# Changing a nanobody against a GIY-YIG domain-containing protein

A glutamate on one strand of the target, a GIY-YIG domain-containing protein, sat cradled by serines from the starting nanobody's CDR2 loop. Beside it, CDR1 and CDR3 reached across strand residues and neighboring helices.

Target sequence: MSYFTYILRCSDDSFYTGSTNDIEKRLHEHNNLKSGAHYTKIRRPVELVYHEVFETMSEARKREYVIKQLTRKEKMILIEDCET

Starting nanobody: QVQLVESGGGVVQPGRSLRLSCAASGSIIYFPLMGWYRQAPGKQRELVASISSSGSRINYADSVKGRFTISRDNSKNTMYLQMNSLKPEDTAVYYCYAKGGYYTYYGSRERYDYWGQGTQVTVSS

Structure prediction before any mutation:
């Protein structure tokens, strides 16, 4: 079973960080459903720009916490590595 | 493991068009970036075009701007390159590329990327 830590780019060019066991389902929720986060619901559409894969949800949630503490510049460095 | 398979290459006269396809064996929604690279004989592989997961961010090499169009269809797990007004200098092997996520162990991160085997495009009189 795979667990994910992810970053979304929102319509206002801000970033949202989360974790999930199903990125496809979660991205659909963020963009289309009430079960998405408030932050992303008011900033639709959002797109996946970064993810990391873990064997446990505990690891994914710990990484989510770390990424949430990063500055925008630091998050852009993560995203730029993925995009290059 | 995801496999990428290019198709649509061939031999054409200058000024004609080709459309390349890159079919993935799995979901491409996980790829924040996909792209086309090309390598001509005796030259280094170069980026032709790249596209983000939603299609909202697209980049082209200067040499192909206005002639080539990249797109992706996440529902069909396929990326495309429409190549119009082809020139002899476009002759190359074209490779599909997908940038994956990161795989974490030993306290470090390793990126996993995917490449196709390439499709030949030859533009000659």
């Amino acid at each position: 079973m795979s667990y994910f830590t992810y970053i979304l780019r929102c319509s206002d060019d801000s970033f949202y960080t989360g974790s999930t066991n199903d990125i496809e389902k979660r991205l659909h929720e963020h963009n289309n459903l009430k079960s998405g986060a408030h932050y992303t619901k008011i900033r639709r559409p959002v797109e996946l720009v970064y993810h990391e894969v873990f064997e446990t949800m505990s690891e994914a949630r710990k990484r989510e916490y770390v990424i949430k503490q990063l500055t925008r510049k630091e998050k852009m460095i993560l995203i730029e590595d993925c995009e290059t | 493991q995801v496999q990428l398979v290019e198709s649509g290459g061939g031999v054409v006269q200058p000024g004609r068009s080709l459309r390349l396809s890159c079919a993935a064996s799995g979901s491409i929604i996980y790829f924040p970036l996909m792209g086309w690279y090309r390598q001509a004989p005796g030259k280094q592989r170069e980026l032709v075009a790249s596209i983000s997961s939603s299609g909202s961010r697209i980049n082209y090499a200067d040499s192909v701007k206005g002639r080539f169009t990249i797109s992706r269809d996440n529902s069909k797990n396929t990326m495309y390159l429409q190549m119009n007004s082809l020139k002899p200098e476009d002759t190359a092997v074209y490779y599909c590329y997908a940038k994956g996520g990161y795989y974490t162990y030993y306290g470090s991160r390793e990126r996993y990327d995917y490449w196709g085997q390439g499709t030949q495009v030859t533009v000659s009189s």

All structures and binding effects here were computed, not measured. Each candidate was made by changing the current lead, the best nanobody so far. Numbering is sequential along each chain and follows no antibody scheme.

## Candidate 1

Ser53→Ile replaced a serine hydrogen-bonded to target Glu47 and the Leu48 backbone. Lys99→His replaced a lysine that bonded to the target backbone at Asp81 and Cys82 and touched Glu83. In simulations, this variant bound far less favorably than the starting design, which remained the lead. No reliable pose emerged to explain why.

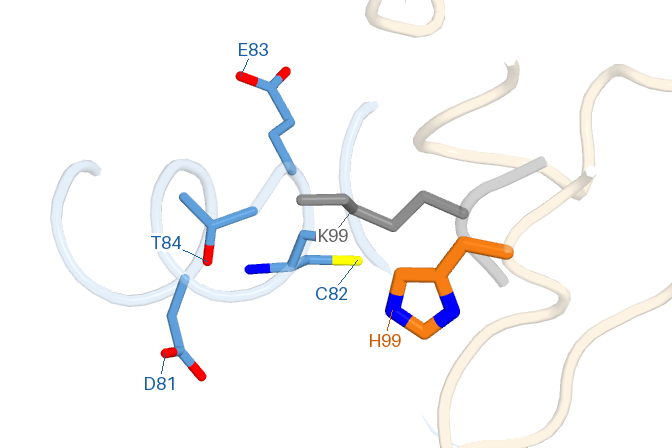
Lys99→His near target Asp81, Cys82 and Glu83, with the old side chain gray, the new one orange and target residues blue. Dashes in these pictures mark polar contacts in a single prediction; only those that persist from model to model count as bonds in the text.

## Candidate 2

Thr104→Val altered a CDR3 residue resting on target Phe54. The model expected improved binding, and this became the current lead. Val104 kept that contact, added target Glu52 and formed a backbone-to-backbone hydrogen bond with Val53, although binder Lys99 lost its backbone partners. Exchanging a hydroxyl for a methyl probably suited the aromatic neighbor and favored strand pairing.

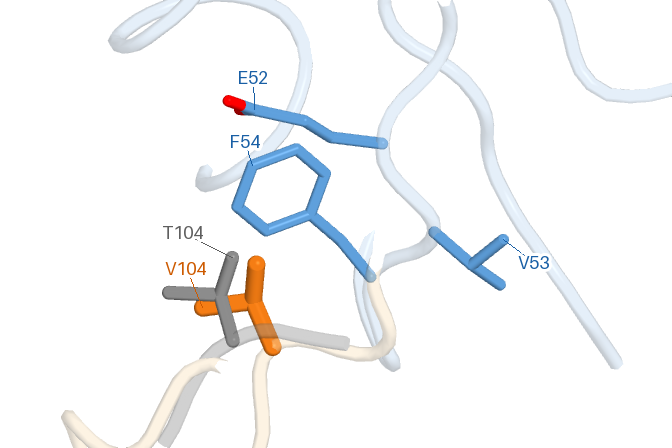
Thr104→Val beside target Glu52, Val53 and Phe54.

## Candidate 3

Tyr30→Ile and Pro32→Phe in CDR1 accompanied Lys99→Asn. On the target, the tyrosine had touched Phe4 and Ile23, the proline Val49, and the lysine Cys82. Predicted binding was weaker than the current lead's. Phe32 and Asn99 both reached target Cys82, but Ile30 missed Phe4, and CDR2 lost hydrogen bonds to Glu47. Either loss may have outweighed the gains.

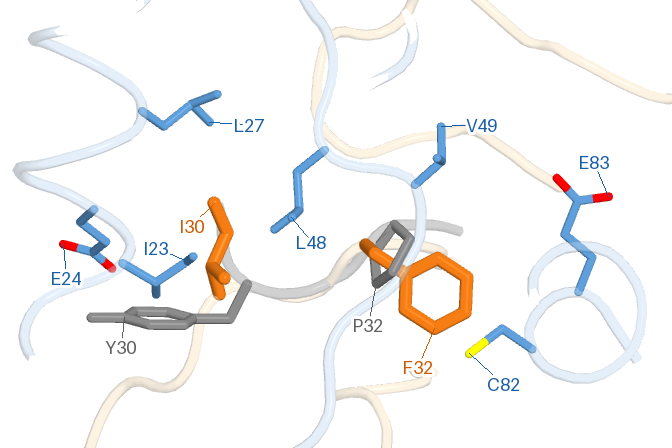
Tyr30→Ile and Pro32→Phe near target Ile23, Val49 and Cys82.

## Candidate 4

Tyr30→Phe removed the hydroxyl from the ring on target Phe4 and Ile23, while Gly101→Leu enlarged a CDR3 residue that grazed target His51. The computed outcome was a large loss of binding. The complex could not be modelled with confidence, so crowding by leucine remained only a guess.

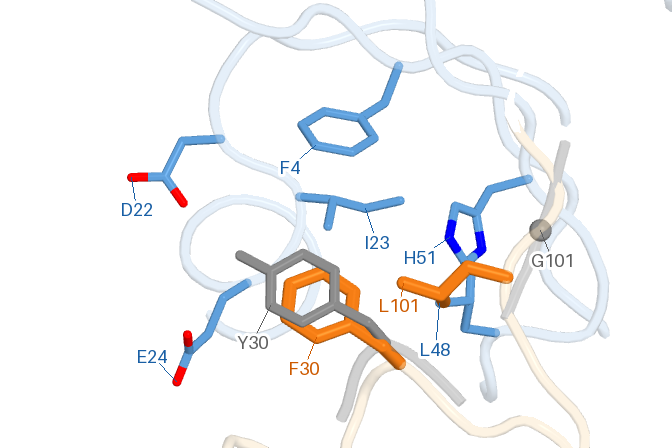
Tyr30→Phe and Gly101→Leu with target Phe4, Ile23 and His51.

## Candidate 5

Ser54→Asn changed a CDR2 residue that bonded to target Glu47 through both side chain and backbone. The variant was predicted to engage the target about as strongly as the current lead, and was not kept. Asn54 retained the backbone bond and packing, suggesting that the serine's side-chain bond was dispensable.

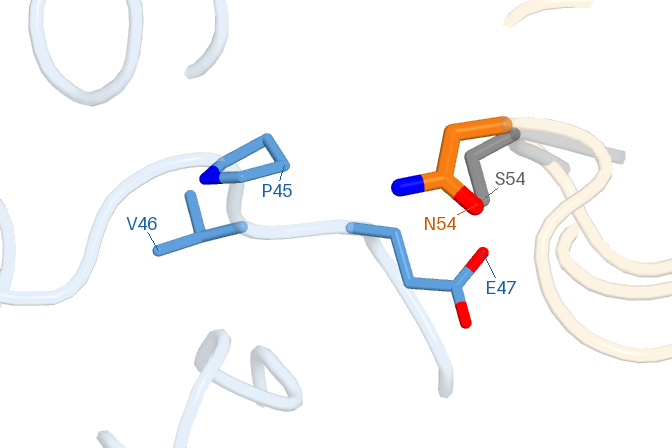
Ser54→Asn beside target Pro45, Val46 and Glu47.

## Candidate 6

Lys99→Met removed the charge from a CDR3 side chain lying against target Cys82. In simulations, it bound about as favorably as the current lead, which stayed. Met99 kept the same contact, with some additions elsewhere. The lysine's hydrocarbon stretch, which methionine resembles, may have mattered more than its charge.

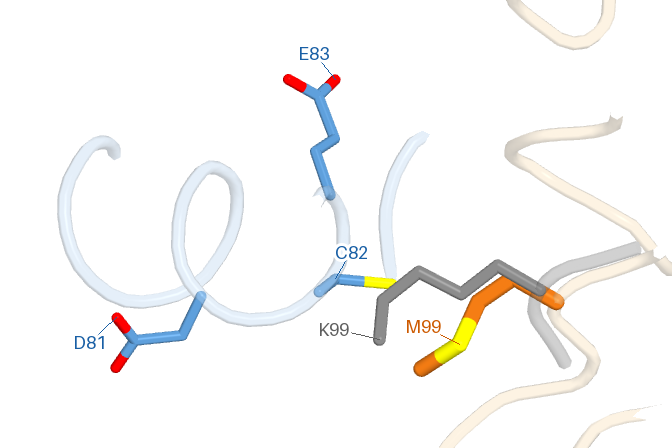
Lys99→Met near target Asp81, Cys82 and Glu83.

## Candidate 7

Pro32→Val replaced the CDR1 proline touching target Val49. Given this change, the model expected better binding, and it was carried forward. Val32 spanned target Leu48, Val49 and Cys82. A small branched side chain apparently filled this nonpolar patch better, even though binder Ser53 lost its bond to target Glu47.

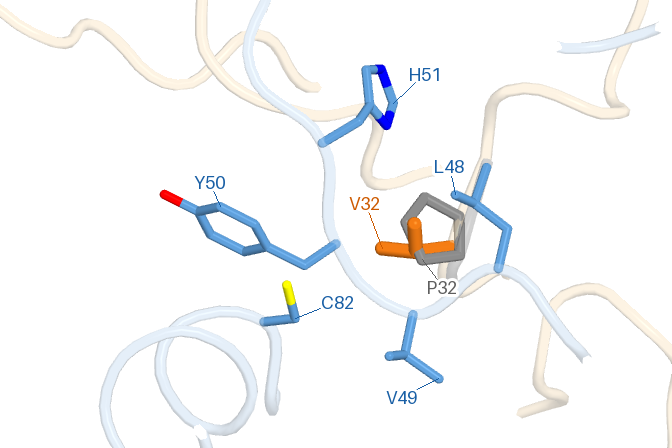
Pro32→Val with target Leu48, Val49 and Cys82.

## Candidate 8

Ser53→Asn, Ile58→Thr and Arg111→Lys came together. The serine and arginine had bonded to the target backbone at Leu48 and Asp81, respectively, while Ile58 in CDR2 had no lasting contact. Modelled binding was stronger than the current lead's, and all three changes were kept.

Asn53 leaned on target Leu48 and bonded through its backbone to Glu47. Thr58 still lacked a steady partner, and Lys111 only brushed the target. Binder Tyr102 also gained a bond to the backbone of target Cys82. The new contacts plausibly helped, but no single change could be credited.

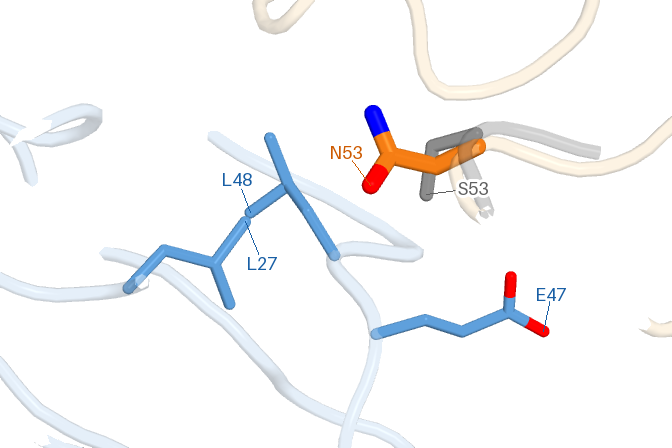
Ser53→Asn near target Leu27, Glu47 and Leu48.

## Candidate 9

Ile29→Val shortened a CDR1 side chain on target Glu24 and Leu27, and Asn53→His replaced the asparagine at target Glu47 and Leu48. The predicted outcome was a loss of binding. Val29 no longer reached Leu27, while His53 kept Leu48 but lost the Glu47 bond. Either could have been responsible.

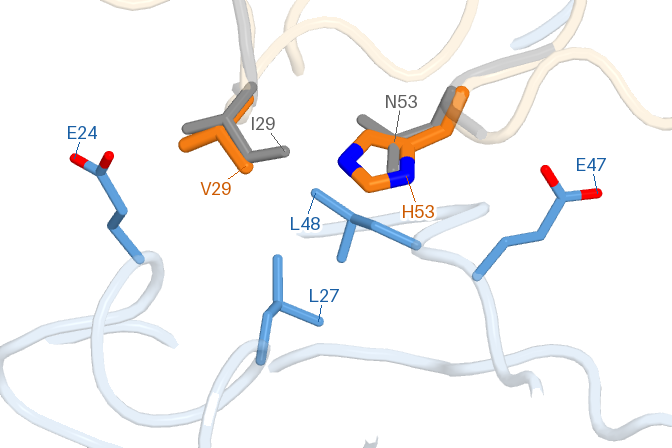
Asn53→His and Ile29→Val with target Glu24, Leu27, Glu47 and Leu48.

## Candidate 10

Leu33→Ile reshaped a CDR1 residue that scarcely reached target Glu83, and Ser54→Asn again replaced a serine bonded to target Glu47. In the model, this variant engaged the target more strongly and became the current lead. Ile33 settled against Glu83, Asn54 kept the backbone bond, and binder Arg57 gained a salt bridge to Glu47. Since Asn54 alone had been neutral, Ile33 seemed the likelier contributor, though that comparison involved an earlier lead.

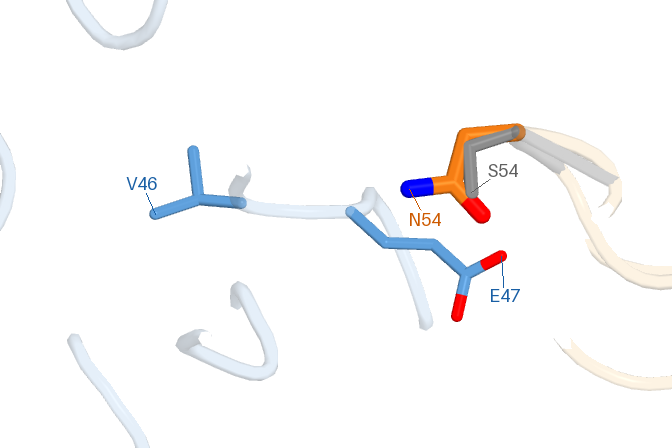
Ser54→Asn beside target Val46 and Glu47.

## Candidate 11

Val32→Thr changed the residue on target Leu48, Val49 and Cys82, while Ser52→Asp replaced a CDR2 serine hydrogen-bonded to target Glu47. Simulated binding was far less favorable than the current lead's. Thr32 lost Cys82, Asp52 put a negative charge beside Glu47, and binder Asn53 and Asn54 lost their bonds to that glutamate. Charge repulsion was a likely cause, perhaps compounded by a hydroxyl on the nonpolar patch.

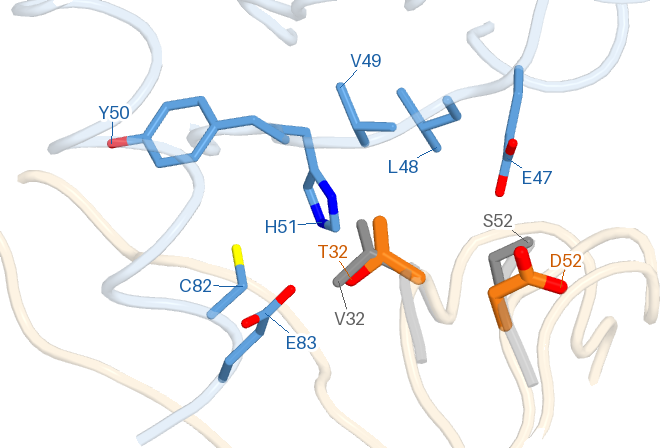
Val32→Thr and Ser52→Asp near target Glu47, Leu48, Val49 and Cys82.

## Candidate 12

Ser56→Tyr in CDR2 joined Tyr102→Arg and Tyr103→Trp in CDR3. Ser56 had skimmed target Glu47, and Tyr103 had touched target Val53. Tyr102 had paired with the target strand at His51 and Val53 while contacting Tyr50, Glu52, Asp81 and Cys82. The model expected greatly diminished binding.

Tyr56 reached target Pro45, and Trp103 stayed on Val53. Arg102 kept only Tyr50 and the strand pairing, so losing the tyrosine's bridge from strand to helix may have been costly.

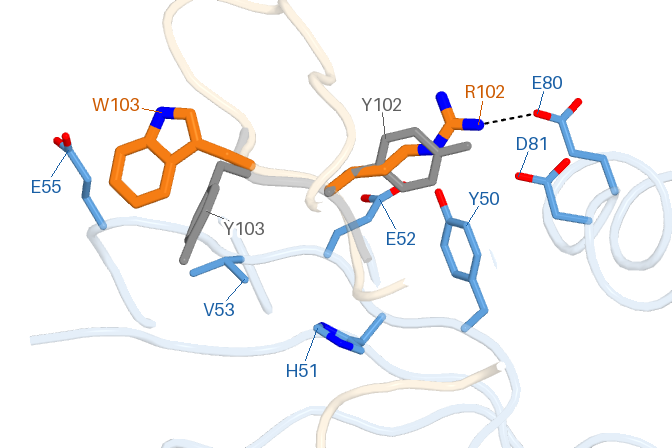
Tyr102→Arg and Tyr103→Trp with target Tyr50, His51, Val53 and Asp81.

## Candidate 13

Ser56→Asp and Gly101→Ala changed residues in faint contact with the target, the serine at Glu47 and the glycine at His51 and Cys82. Computed binding was much weaker than the current lead's. Asp56 remained peripheral, Ala101 pressed on His51, and binder Tyr112 lost its hydrogen bond to that histidine. The methyl may have displaced its neighbors, or Glu47 may have repelled the aspartate.

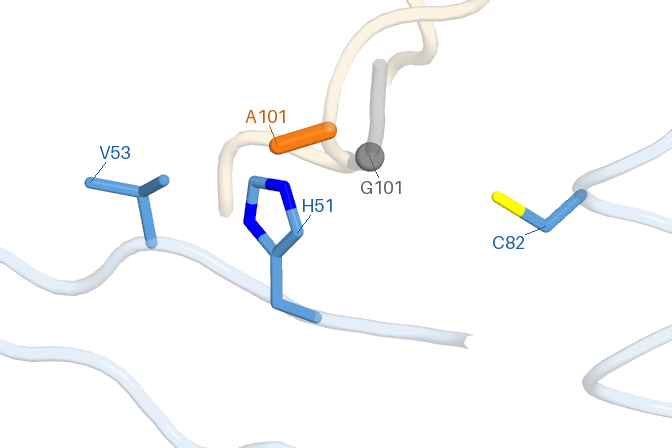
Gly101→Ala near target His51, Val53 and Cys82.

## Candidate 14

Asn54→Tyr replaced a residue that lay against target Glu47 and bonded to it through the backbone. The modelled outcome was a loss of binding. Tyr54 preserved those contacts, but binder Asn53 traded its Glu47 bond for the Leu48 backbone, and binder Tyr102 lost its bond to target Asp81. The bulky ring probably shifted how the loops sat.

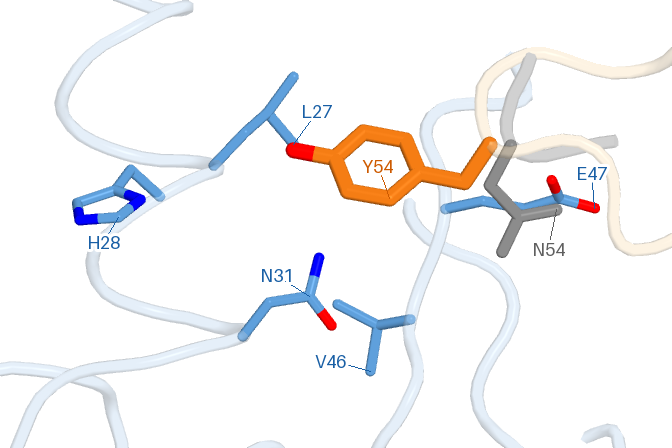
Asn54→Tyr with target Leu27, Val46 and Glu47.

## Candidate 15

Ile29→Arg, Ser52→His and Tyr102→Phe altered, respectively, the contact with target Glu24 and Leu27, a bond to target Glu47, and the bridge from strand to helix. The variant was predicted to engage the target far less strongly than the current lead. Arg29 lost Leu27, and Phe102 lacked the hydroxyl to bond with the helix backbone. His52 still bonded to Glu47, but binder Asn53 and Asn54 no longer did. Any of these losses could have contributed.

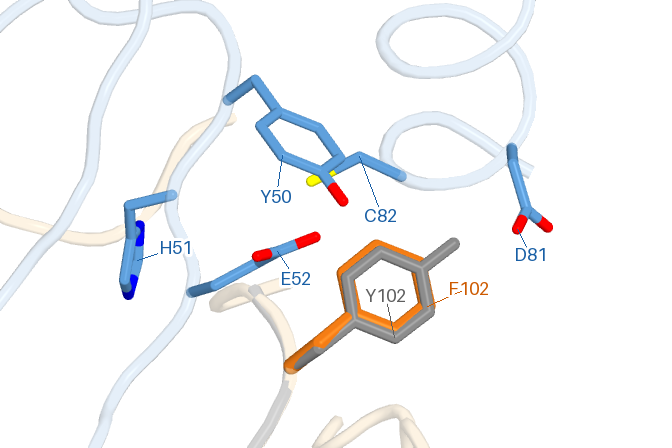
Tyr102→Phe near target Tyr50, Asp81 and Cys82.

## Candidate 16

Tyr105→Ser removed a CDR3 ring resting on target Glu55. In simulations, the variant bound about as favorably as the current lead, which was retained. Ser105 hardly reached Glu55, suggesting that contact with this target loop added little.

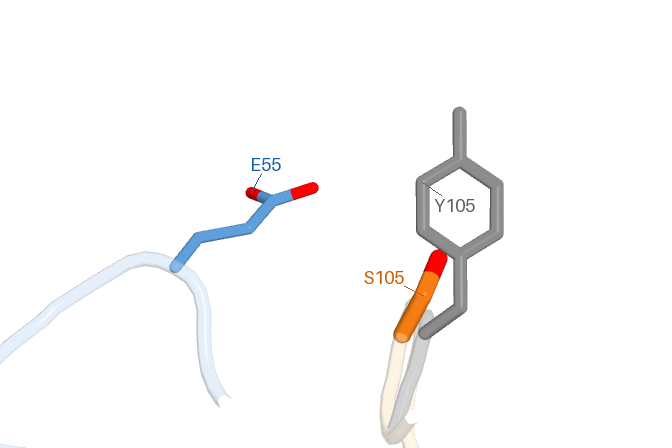
Tyr105→Ser beside target Glu55.

## Candidate 17

Tyr30→Phe, Val32→Ile and Ser52→His were combined. On the target, the old residues had contacted Phe4 and Ile23, the patch of Leu48, Val49 and Cys82, and Glu47, respectively. The model expected sharply diminished binding. Phe30 kept its partners, Ile32 exchanged target Cys82 for Tyr50, and His52 bonded to target Glu83 instead of Glu47. Binder Asn54 also lost its Glu47 bond, so a disturbed CDR2 was one plausible cause.

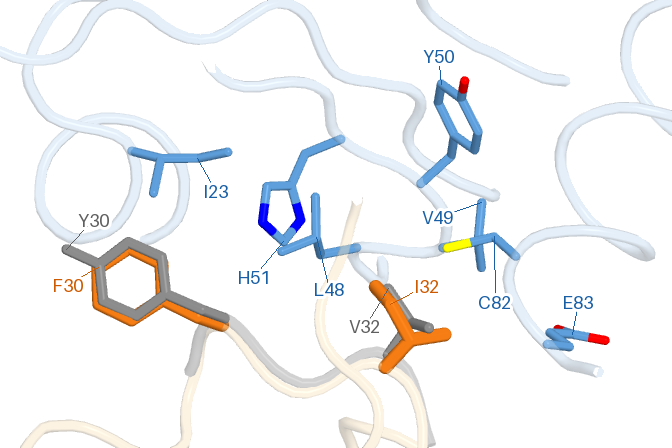
Val32→Ile and Tyr30→Phe with target Ile23, Leu48, Val49 and Tyr50.

## The final design and what the target wanted

Candidate 10 was the best overall, with far better predicted binding than the start. It carried Pro32→Val, Leu33→Ile, Ser53→Asn, Ser54→Asn, Ile58→Thr, Thr104→Val and Arg111→Lys.

Final sequence: QVQLVESGGGVVQPGRSLRLSCAASGSIIYFVIMGWYRQAPGKQRELVASISNNGSRTNYADSVKGRFTISRDNSKNTMYLQMNSLKPEDTAVYYCYAKGGYYVYYGSREKYDYWGQGTQVTVSS

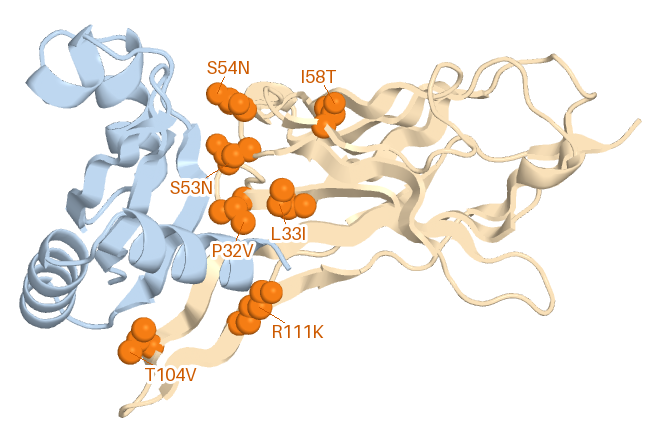
The final complex, with the target pale blue, the binder pale orange and side chains differing from the start as orange spheres.

The predictions most clearly favored small, branched, nonpolar side chains at binder positions 32, on target Leu48, Val49 and Cys82, and 104, beside target Phe54. Valine helped at each on its own. Binder positions 99 and 105 tolerated methionine and serine, respectively, while 54 accepted serine or asparagine but disfavored tyrosine.

The remaining preferences came from combined changes and were less certain. The predictions favored compact, neutral, polar residues such as binder Ser52 and Asn53 around target Glu47, and CDR1 packing through Ile29, Tyr30 and Ile33. In CDR3, they favored Tyr102 pairing with the target strand while its hydroxyl reached the helix. They disfavored designs with acidic residues near target Glu47, histidine at binder position 52, or a side chain added at binder Gly101.